An exposed helical phenylalanine marked the binding site on the target, a DUF4440 domain-containing protein from Pseudomonadota. Residues from each CDR of the starting nanobody (VHH) gathered around its ring, and CDR3 continued across the neighbouring strands and loops.

Target sequence: MPANVKAKDKMADPSIETVLEQLAAREPIFHRREFGTSREALEAMTDEGFWEIGASGRVYGRDFVIDNLIERYRDPEPHDWPCHDFTISRLADGLYRLSYILEEPGRRTRRTTLWRNTPEGWKILFHQGTVIV

Starting nanobody: QLQLVESGGGLVQPGGSLRLSCEASGFTFSSTIMGWYRQAPGKQRELVAFIYNSGIINYADSVKGRFTISRDNAKNTVYLQMNSLRPEDTAIYYCAKEPYDGSGDVFDSRLYWGKGTPVTVSS

Here is the predicted structure of the unmutated complex.
């Protein structure tokens, strides 16, 4: 007889609206210093295979990105990071694609991120930013 | 203060070799992508090669197989070994620090250039 553990494994998957709320609170990723700025914290929020495409089309791997973030975090934040126009899709169980607009002094970008919901929390798999002209 | 100082340029005959060096200071060299660019008279500056801090490399098609980029992170130095030189390789060669423009970018994506070192390939 299976014991029905009321617990975590049997809870319904979170609604897409709940997932959107949770992920939007983390974006723009790496500008949200309240989630941690140490190497350990950055590793906890990123998948081992995390990579990204920069505005130039150049690719960056996880270690390169973390090394750059640690150097960047030595300086204060230069401005606020307003985001809007969030959209979300569930691509598979525990896998989501998020898109939004990031406003910065002098440019606007569309951001696409892939996220995995894991027992250790949310982990980003991929980021790409594209300049809106 | 960020500085990039190129050296090693000169006059060489076709088929010859030169090794360019670029000493960097004023930033954390071991966490950057470094590049070589060149500008021939009357032409736009063009990419020659770049190298990640990890050693991953990209070359322009025109120099593949003839040029080799390398770096020594302990010396804050990037190199360009140029073999089988041709007259069309004549240019001023510039060292560059490539901007990071990924997810953690704060949008100051200017390339930083050295003053350049001239290379002339002629008989």
């Amino acid at each position: 007889m299976p014991a029905n553990v009321k617990a975590k494994d049997k809870m319904a998957d979170p609604s897409i609206e709940t997932v959107l709320e949770q992920l939007a609170a983390r974006e723009p990723i790496f500008h949200r210093r309240e989630f941690g700025t140490s190497r350990e914290a950055l590793e906890a929020m990123t998948d081992e295979g995390f990579w990204e495409i920069g505005a130039s089309g150049r690719v960056y791997g996880r270690d390169f990105v973390i090394d750059n973030l640690i150097e960047r975090y030595r300086d204060p934040e230069p401005h606020d990071w307003p985001c809007h126009d969030f959209t979300i899709s569930r691509l598979a169980d525990g896998l989501y694609r998020l898109s939004y607009i990031l406003e910065e002094p002098g440019r606007r970008t569309r951001r696409t991120t892939l996220w995995r919901n894991t027992p250790e929390g949310w982990k980003i798999l991929f980021h790409q930013g594209t300049v809106i002209v | 203060q960020l500085q990039l100082v190129e050296s090693g340029g000169g006059l060489v005959q076709p088929g010859g070799s030169l090794r360019l060096s670029c000493e960097a200071s004023g930033f954390t060299f071991s966490s950057t992508i470094m590049g070589w660019y060149r500008q021939a008279p009357g032409k736009q500056r063009e990419l020659v090669a770049f190298i990640y801090n990890s050693g991953i490399i990209n070359y322009a098609d025109s120099v593949k197989g003839r040029f080799t980029i390398s770096r020594d992170n302990a010396k804050n130095t990037v190199y360009l070994q140029m073999n089988s030189l041709r007259p069309e390789d004549t240019a001023i060669y510039y060292c560059a620090k490539e901007p990071y423009d990924g997810s953690g970018d704060v949008f100051d994506s200017r390339l930083y250039w050295g003053k350049g070192t001239p290379v002339t390939v002629s008989s």

All structures and changes in binding described here were predicted by computation, and none was measured. Each candidate was compared with its parent sequence, the best design up to that point. Residues are numbered sequentially along each chain, not by an antibody scheme.

## Candidate 1

Glu98Arg + Tyr100Phe altered CDR3, where binder Glu98 formed a salt bridge with target Arg58, and binder Tyr100 hydrogen-bonded to target Glu52 while lying against Tyr60, Phe64 and Asn68. The predicted effect was strongly negative. No reliable complex was obtained. Charge repulsion and loss of the tyrosine hydroxyl were both plausible causes, but could not be separated.

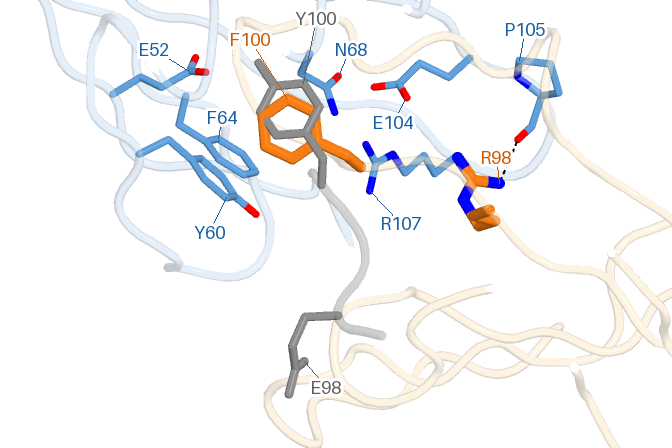
Tyr100Phe + Glu98Arg, with old side chains in gray, new ones in orange and target residues, including Glu52, Tyr60, Phe64 and Asn68, in blue. Each close-up shows one of several predicted models, with close polar atoms joined by dashes; only those that persist from model to model count as bonds in the text.

## Candidate 2

In Thr32Phe + Phe107Trp, the original threonine only grazed target Phe64, while the phenylalanine rested on target Gly106 and Arg107. The candidate ranked worse, and its placement on the target was uncertain. Either enlarged side chain may have been hard to accommodate.

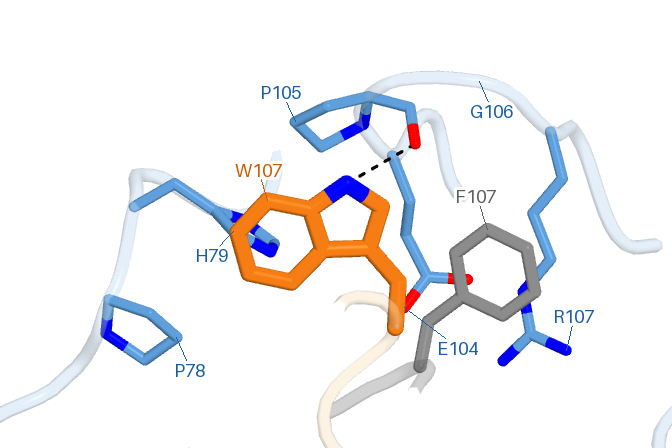
Phe107Trp with target Glu104, Pro105, Gly106 and Arg107.

## Candidate 3

Ser103Arg replaced a CDR3 serine that sat against target Phe30 and His127, bonding to Glu52 through its hydroxyl and to His31 and Glu52 through its backbone. The substitution was predicted to weaken binding greatly. No dependable binding mode emerged, probably because arginine was too long for this enclosed position.

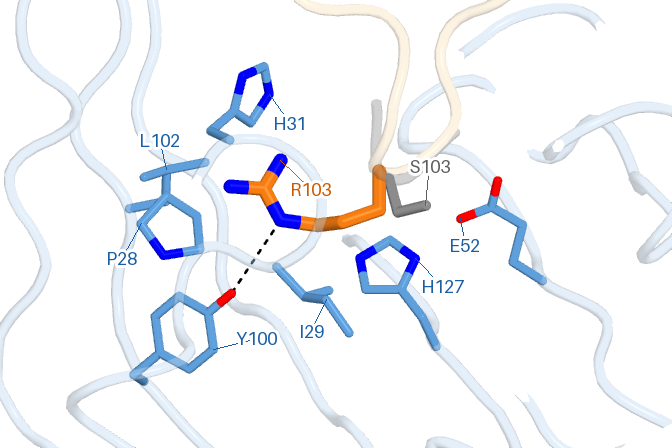
Ser103Arg with target His31, Glu52 and His127.

## Candidate 4

Ser31Val + Ser103Ala changed the same serine together with CDR1 Ser31, whose backbone hydrogen-bonded to target Asn68. The pair ranked better and became the parent sequence. Val31 kept the backbone bond and added packing against Asp67 and Glu71 on the target helix. Ala103 retained the serine's packing and backbone bonds, suggesting that the hydroxyl was dispensable, although its own contribution was not isolated.

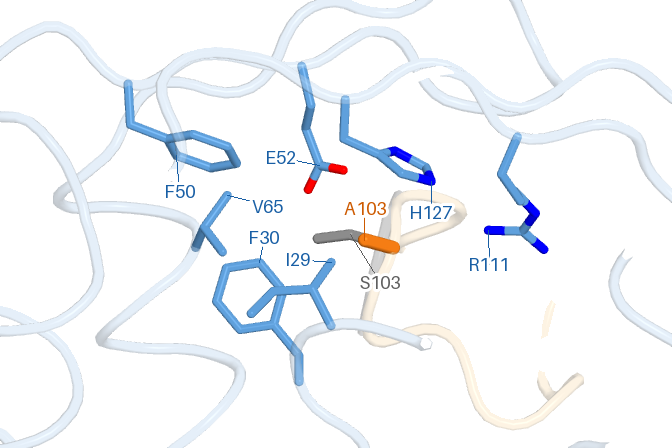
Ser103Ala with target Phe30, Glu52 and His127.

## Candidate 5

Gly104Tyr added a ring at a CDR3 position that had met target Arg72 through a backbone hydrogen bond. Predicted binding was essentially unchanged, and the parent sequence was kept. The tyrosine lay against target His31, Leu69, Arg72, Tyr73 and Trp81 and hydrogen-bonded to Arg33 and Glu77. Binder Asp105 and Phe107 lost contacts, however, which may have cancelled the gain.

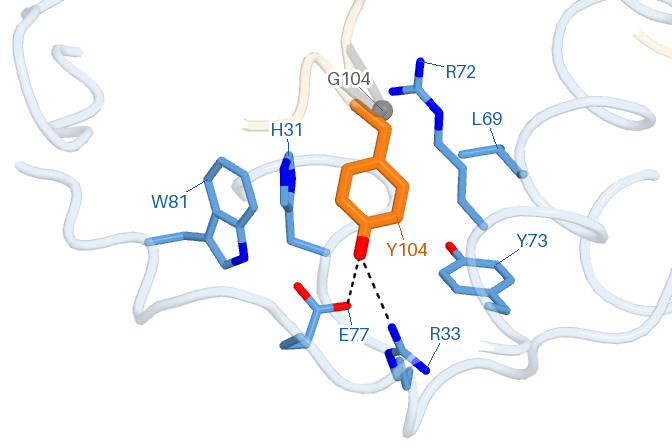
Gly104Tyr with target His31, Arg33, Arg72, Glu77 and Trp81.

## Candidate 6

Ile33Val + Tyr100Ile shortened a CDR1 side chain lying on target Tyr60 and Phe64 and replaced the tyrosine that engaged target Glu52 and Tyr60. This combination was predicted to impair binding severely, and gave no trustworthy structure. Like candidate 1, it suggested a need for binder Tyr100, but each result was confounded by a second substitution.

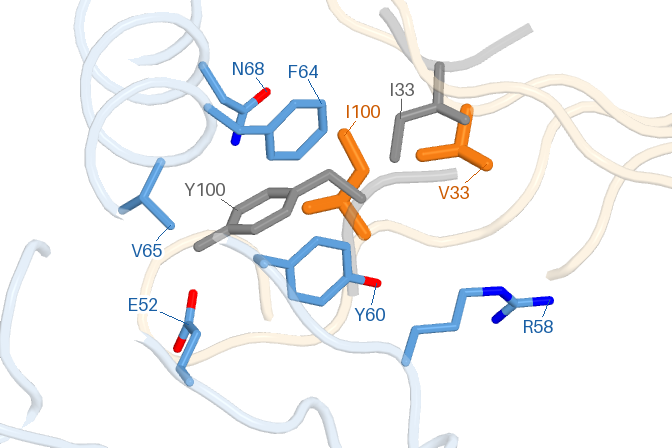
Tyr100Ile + Ile33Val with target Glu52, Tyr60 and Phe64.

## Candidate 7

Phe107Gly removed the CDR3 ring that contacted target Glu104, Pro105 and Arg107. The predicted effect was positive, and the substitution was carried forward. Glycine made no persistent contact, while binder Phe50 now reached target Arg58. The local contacts did not explain the gain; a more flexible loop may have let the nanobody settle better.

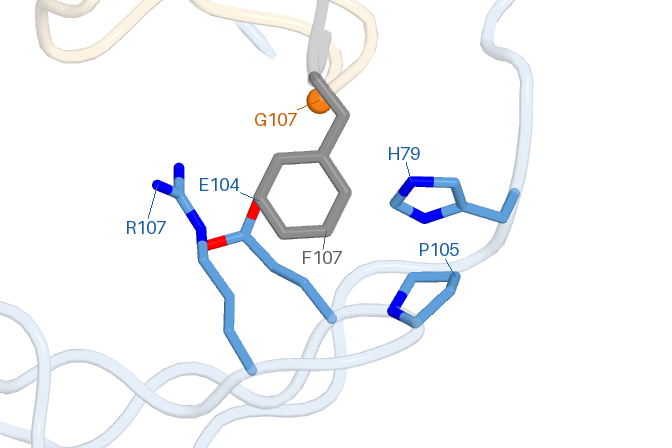
Phe107Gly with target His79, Glu104, Pro105 and Arg107.

## Candidate 8

Val106Asn put an amide where the CDR3 valine had touched target Arg72, Pro78 and Trp81. It was predicted to strengthen binding and entered the parent sequence. Asn106 kept only the packing against Arg72, so the contacts offered no clear explanation. A polar residue without β-branching may have suited the loop better.

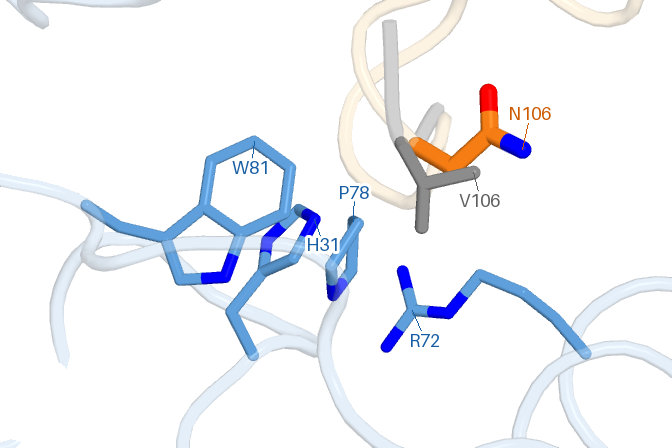
Val106Asn with target Arg72, Pro78 and Trp81.

## Candidate 9

Asp105Ser neutralised a CDR3 residue that formed a salt bridge with target Arg107, lay near target Glu104 and bonded through its backbone to His31 and Arg72. The candidate ranked better and was adopted. Ser105 retained just the His31 bond, and binder Tyr100 regained contact with target Asn68. Relief of repulsion from Glu104 may have outweighed the lost salt bridge.

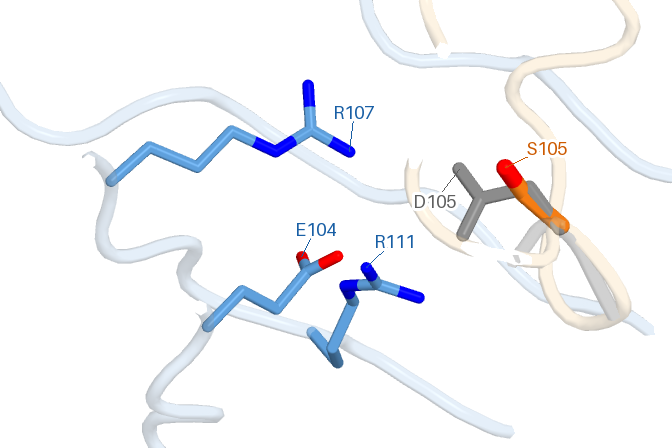
Asp105Ser with target Glu104, Arg107 and Arg111.

## Candidate 10

Ala103Gly + Gly104Lys altered adjacent CDR3 residues. The alanine had fitted against target Phe30 and His127, and the glycine backbone had bonded to target Arg72. Predicted binding weakened sharply. Gly103 lost that packing, while Lys104 took up contact with Phe30 and His127 and formed a salt bridge with target Glu27. Because tyrosine had been tolerated at 104, partial burial of a charge or loss of the alanine methyl seemed likelier causes than bulk alone.

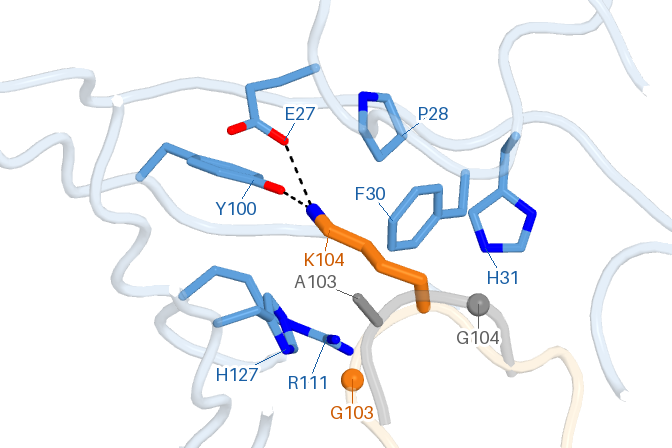
Gly104Lys + Ala103Gly with target Glu27, Phe30, His31 and His127.

## Candidate 11

Val31Ser + Leu111Ile replaced the valine lying on target Asp67, Asn68 and Glu71, along with a CDR3 leucine that had no lasting target contact. The predicted effect was negative. Ser31 preserved only the backbone bond to Asn68, and Ile111 stayed out of the interface. Lost helix packing was the simplest explanation, though an indirect effect of Ile111 remained possible.

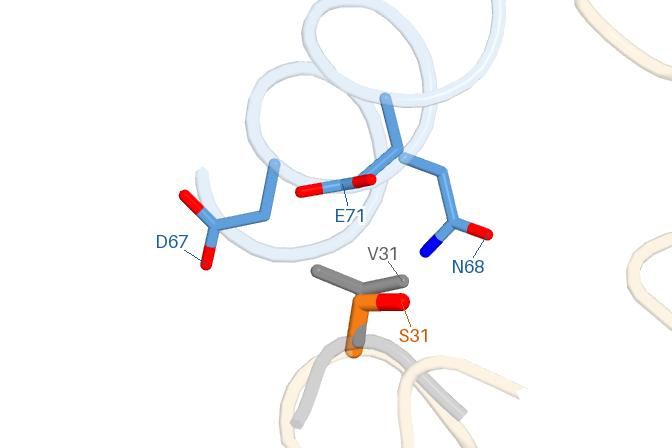
Val31Ser with target Asp67, Asn68 and Glu71.

## Candidate 12

Thr28Asn + Gly107Lys changed a CDR1 threonine that touched and hydrogen-bonded to target Glu71, and a glycine that brushed target Trp81 and Glu104. It ranked worse than the parent sequence. Asn28 reproduced the threonine's contacts and Lys107 reached target Pro78, but binder Tyr100 and Asp101 lost interactions. A long side chain at 107 may have shifted CDR3, although neither substitution was tested alone.

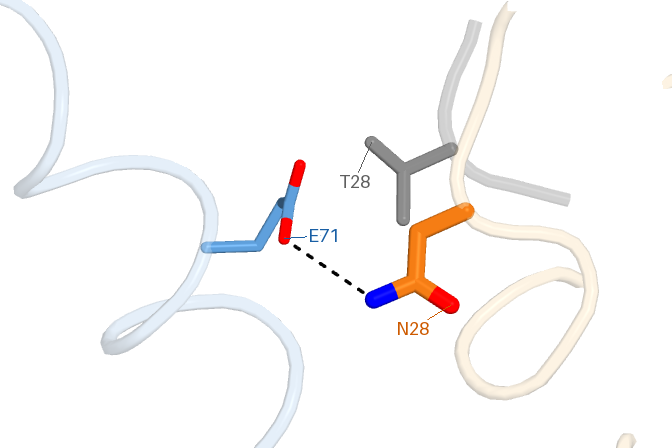
Thr28Asn with target Glu71.

## Candidate 13

Val31Ile + Asn106Ile introduced isoleucine where valine met target Asp67, Asn68 and Glu71 and where asparagine met target Arg72. Together they were predicted to impair binding. Ile31 matched the valine's contacts and Ile106 added target Pro78, yet binder Thr28, Tyr52 and Tyr100 lost packing along the target helix. Extra bulk at either position could have displaced them.

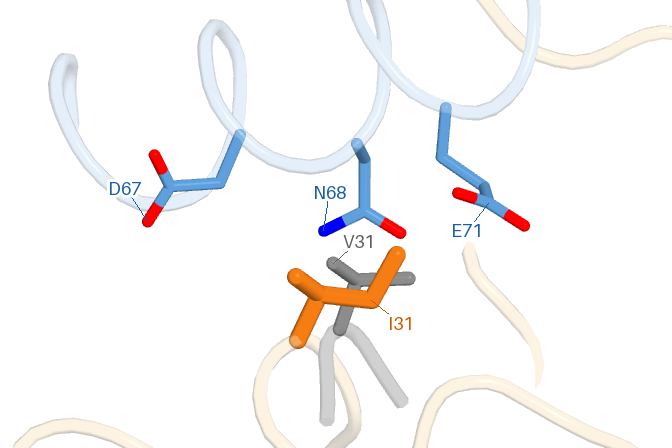
Val31Ile with target Asp67, Asn68 and Glu71.

## Candidate 14

Tyr52Thr replaced the CDR2 tyrosine that hydrogen-bonded to the backbone of target Val59 and leaned on Phe64. The candidate ranked far worse. Thr52 had no stable contact, and binder Val31, Ile33 and Phe50 also lost packing. Threonine was probably too short to span the gap between the target's strand and helix.

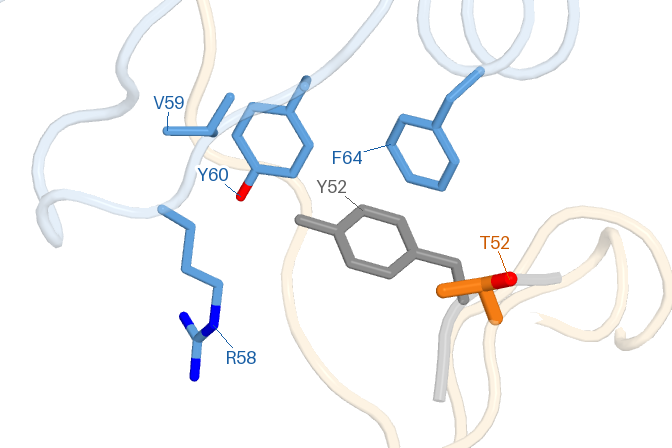
Tyr52Thr with target Arg58, Val59, Tyr60 and Phe64.

## Candidate 15

Tyr52Ile exchanged the same tyrosine, the partner of target Val59 and Phe64, for an aliphatic residue. The predicted effect was negative, though less so than with threonine. Ile52 contacted target Tyr60 and Phe64 but could not bond to Val59. Hydrophobic packing thus appeared to replace only part of the tyrosine's role.

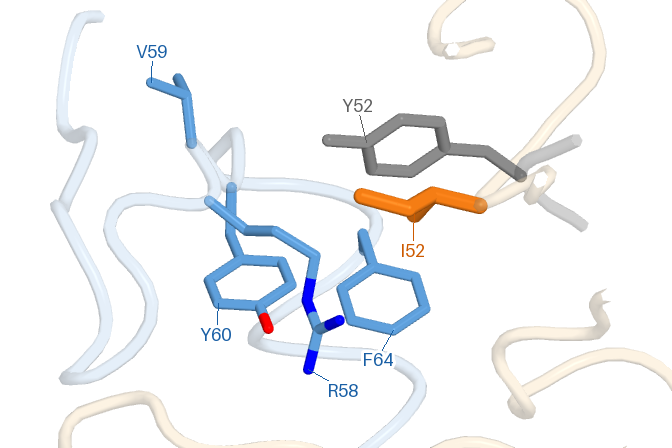
Tyr52Ile with target Arg58, Val59, Tyr60 and Phe64.

## Candidate 16

Gly102Arg changed a CDR3 glycine in light contact with target Glu52, Gly54, Tyr60, Arg111 and His127. A large loss of binding was predicted. The arginine formed a salt bridge with Glu52 and pressed against Phe30 and His127, but also approached the positive charge of target Arg72. Neighbouring binder Asp101 lost interactions with target Gly54 and Ala55, suggesting that crowding and repulsion outweighed the new pairing.

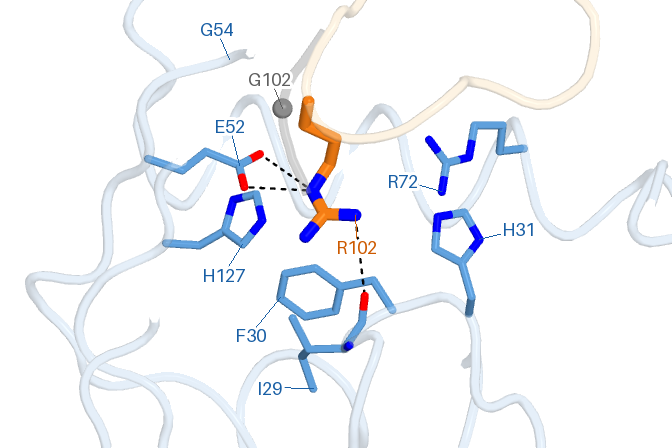
Gly102Arg with target Phe30, Glu52, Arg72 and His127.

## Candidate 17

Gly107Arg replaced the glycine that skirted target Trp81 and Glu104. It was predicted to weaken binding. The new arginine touched target Glu104 and hydrogen-bonded to the Pro105 backbone, but lay against the target's own Arg107. Repulsion may have compounded a general cost of large side chains here, since phenylalanine had also ranked below glycine.

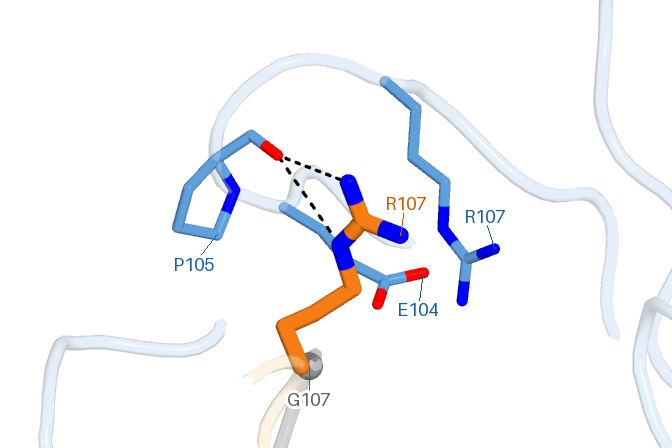
Binder Gly107Arg with target Glu104, Pro105 and Arg107.

## Candidate 18

Ile57Ala + Ser105Thr changed a CDR2 isoleucine without sustained target contact and the serine whose backbone bonded to target His31. The pair was predicted to improve binding and was retained. Thr105 kept that bond and added packing against target Trp81, while Ala57 remained outside the interface. Elsewhere, binder Gly102 gained a backbone bond to target Arg111. The threonine methyl offered a plausible explanation, but Ala57 may have contributed indirectly.

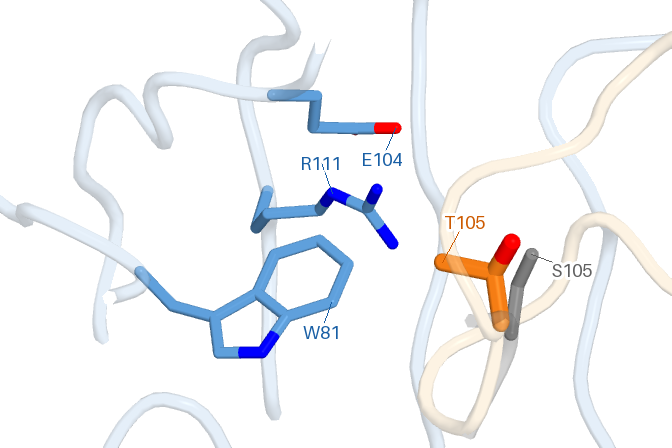
Ser105Thr with target Trp81, Glu104 and Arg111.

## The resulting design

Candidate 18 was the best overall, ranking far better than the start and having a confidently predicted interface. It carried Ser31Val + Ile57Ala + Ser103Ala + Asp105Thr + Val106Asn + Phe107Gly.

Final nanobody: QLQLVESGGGLVQPGGSLRLSCEASGFTFSVTIMGWYRQAPGKQRELVAFIYNSGIANYADSVKGRFTISRDNAKNTVYLQMNSLRPEDTAIYYCAKEPYDGAGTNGDSRLYWGKGTPVTVSS

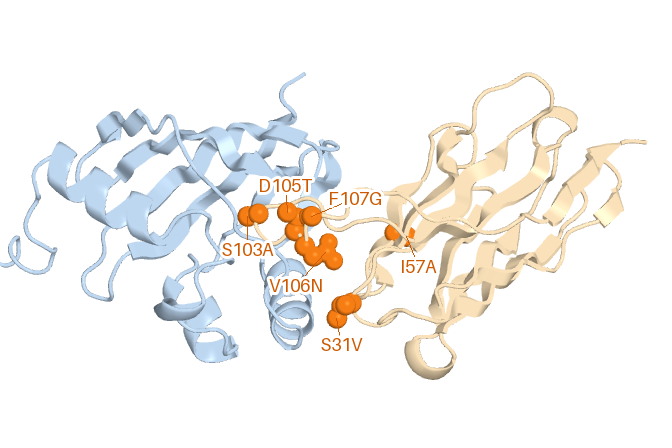
The final complex, with the target in pale blue, the binder in pale orange and side chains that differ from the start as orange spheres.

## What the predictions favoured

The modelled interface rested on binder Tyr52 and the CDR3 stretch from Glu98 to Asn106. The predictions favoured tyrosine at 52, where it could reach both target Phe64 and the Val59 backbone. Paired substitutions supported, less directly, keeping binder Tyr100 against target Glu52, Glu98 opposite Arg58 and Ile33 on Tyr60 and Phe64. Binder Asp101 held the target's Ala55 and Ser56 loop but was never varied.

Around this core, the predictions favoured compact binder residues: valine at 31 against the helix, alanine at 103 against Phe30 and His127, and uncharged threonine at 105 beside Trp81, each adopted as part of a pair. Single substitutions supported asparagine at 106 and glycine at 102 and 107, while tyrosine at 104 brought no net benefit. The predictions argued against arginine at 102 or 103, large side chains at 107 and probably lysine at 104, and against added contacts that came at the expense of the existing core.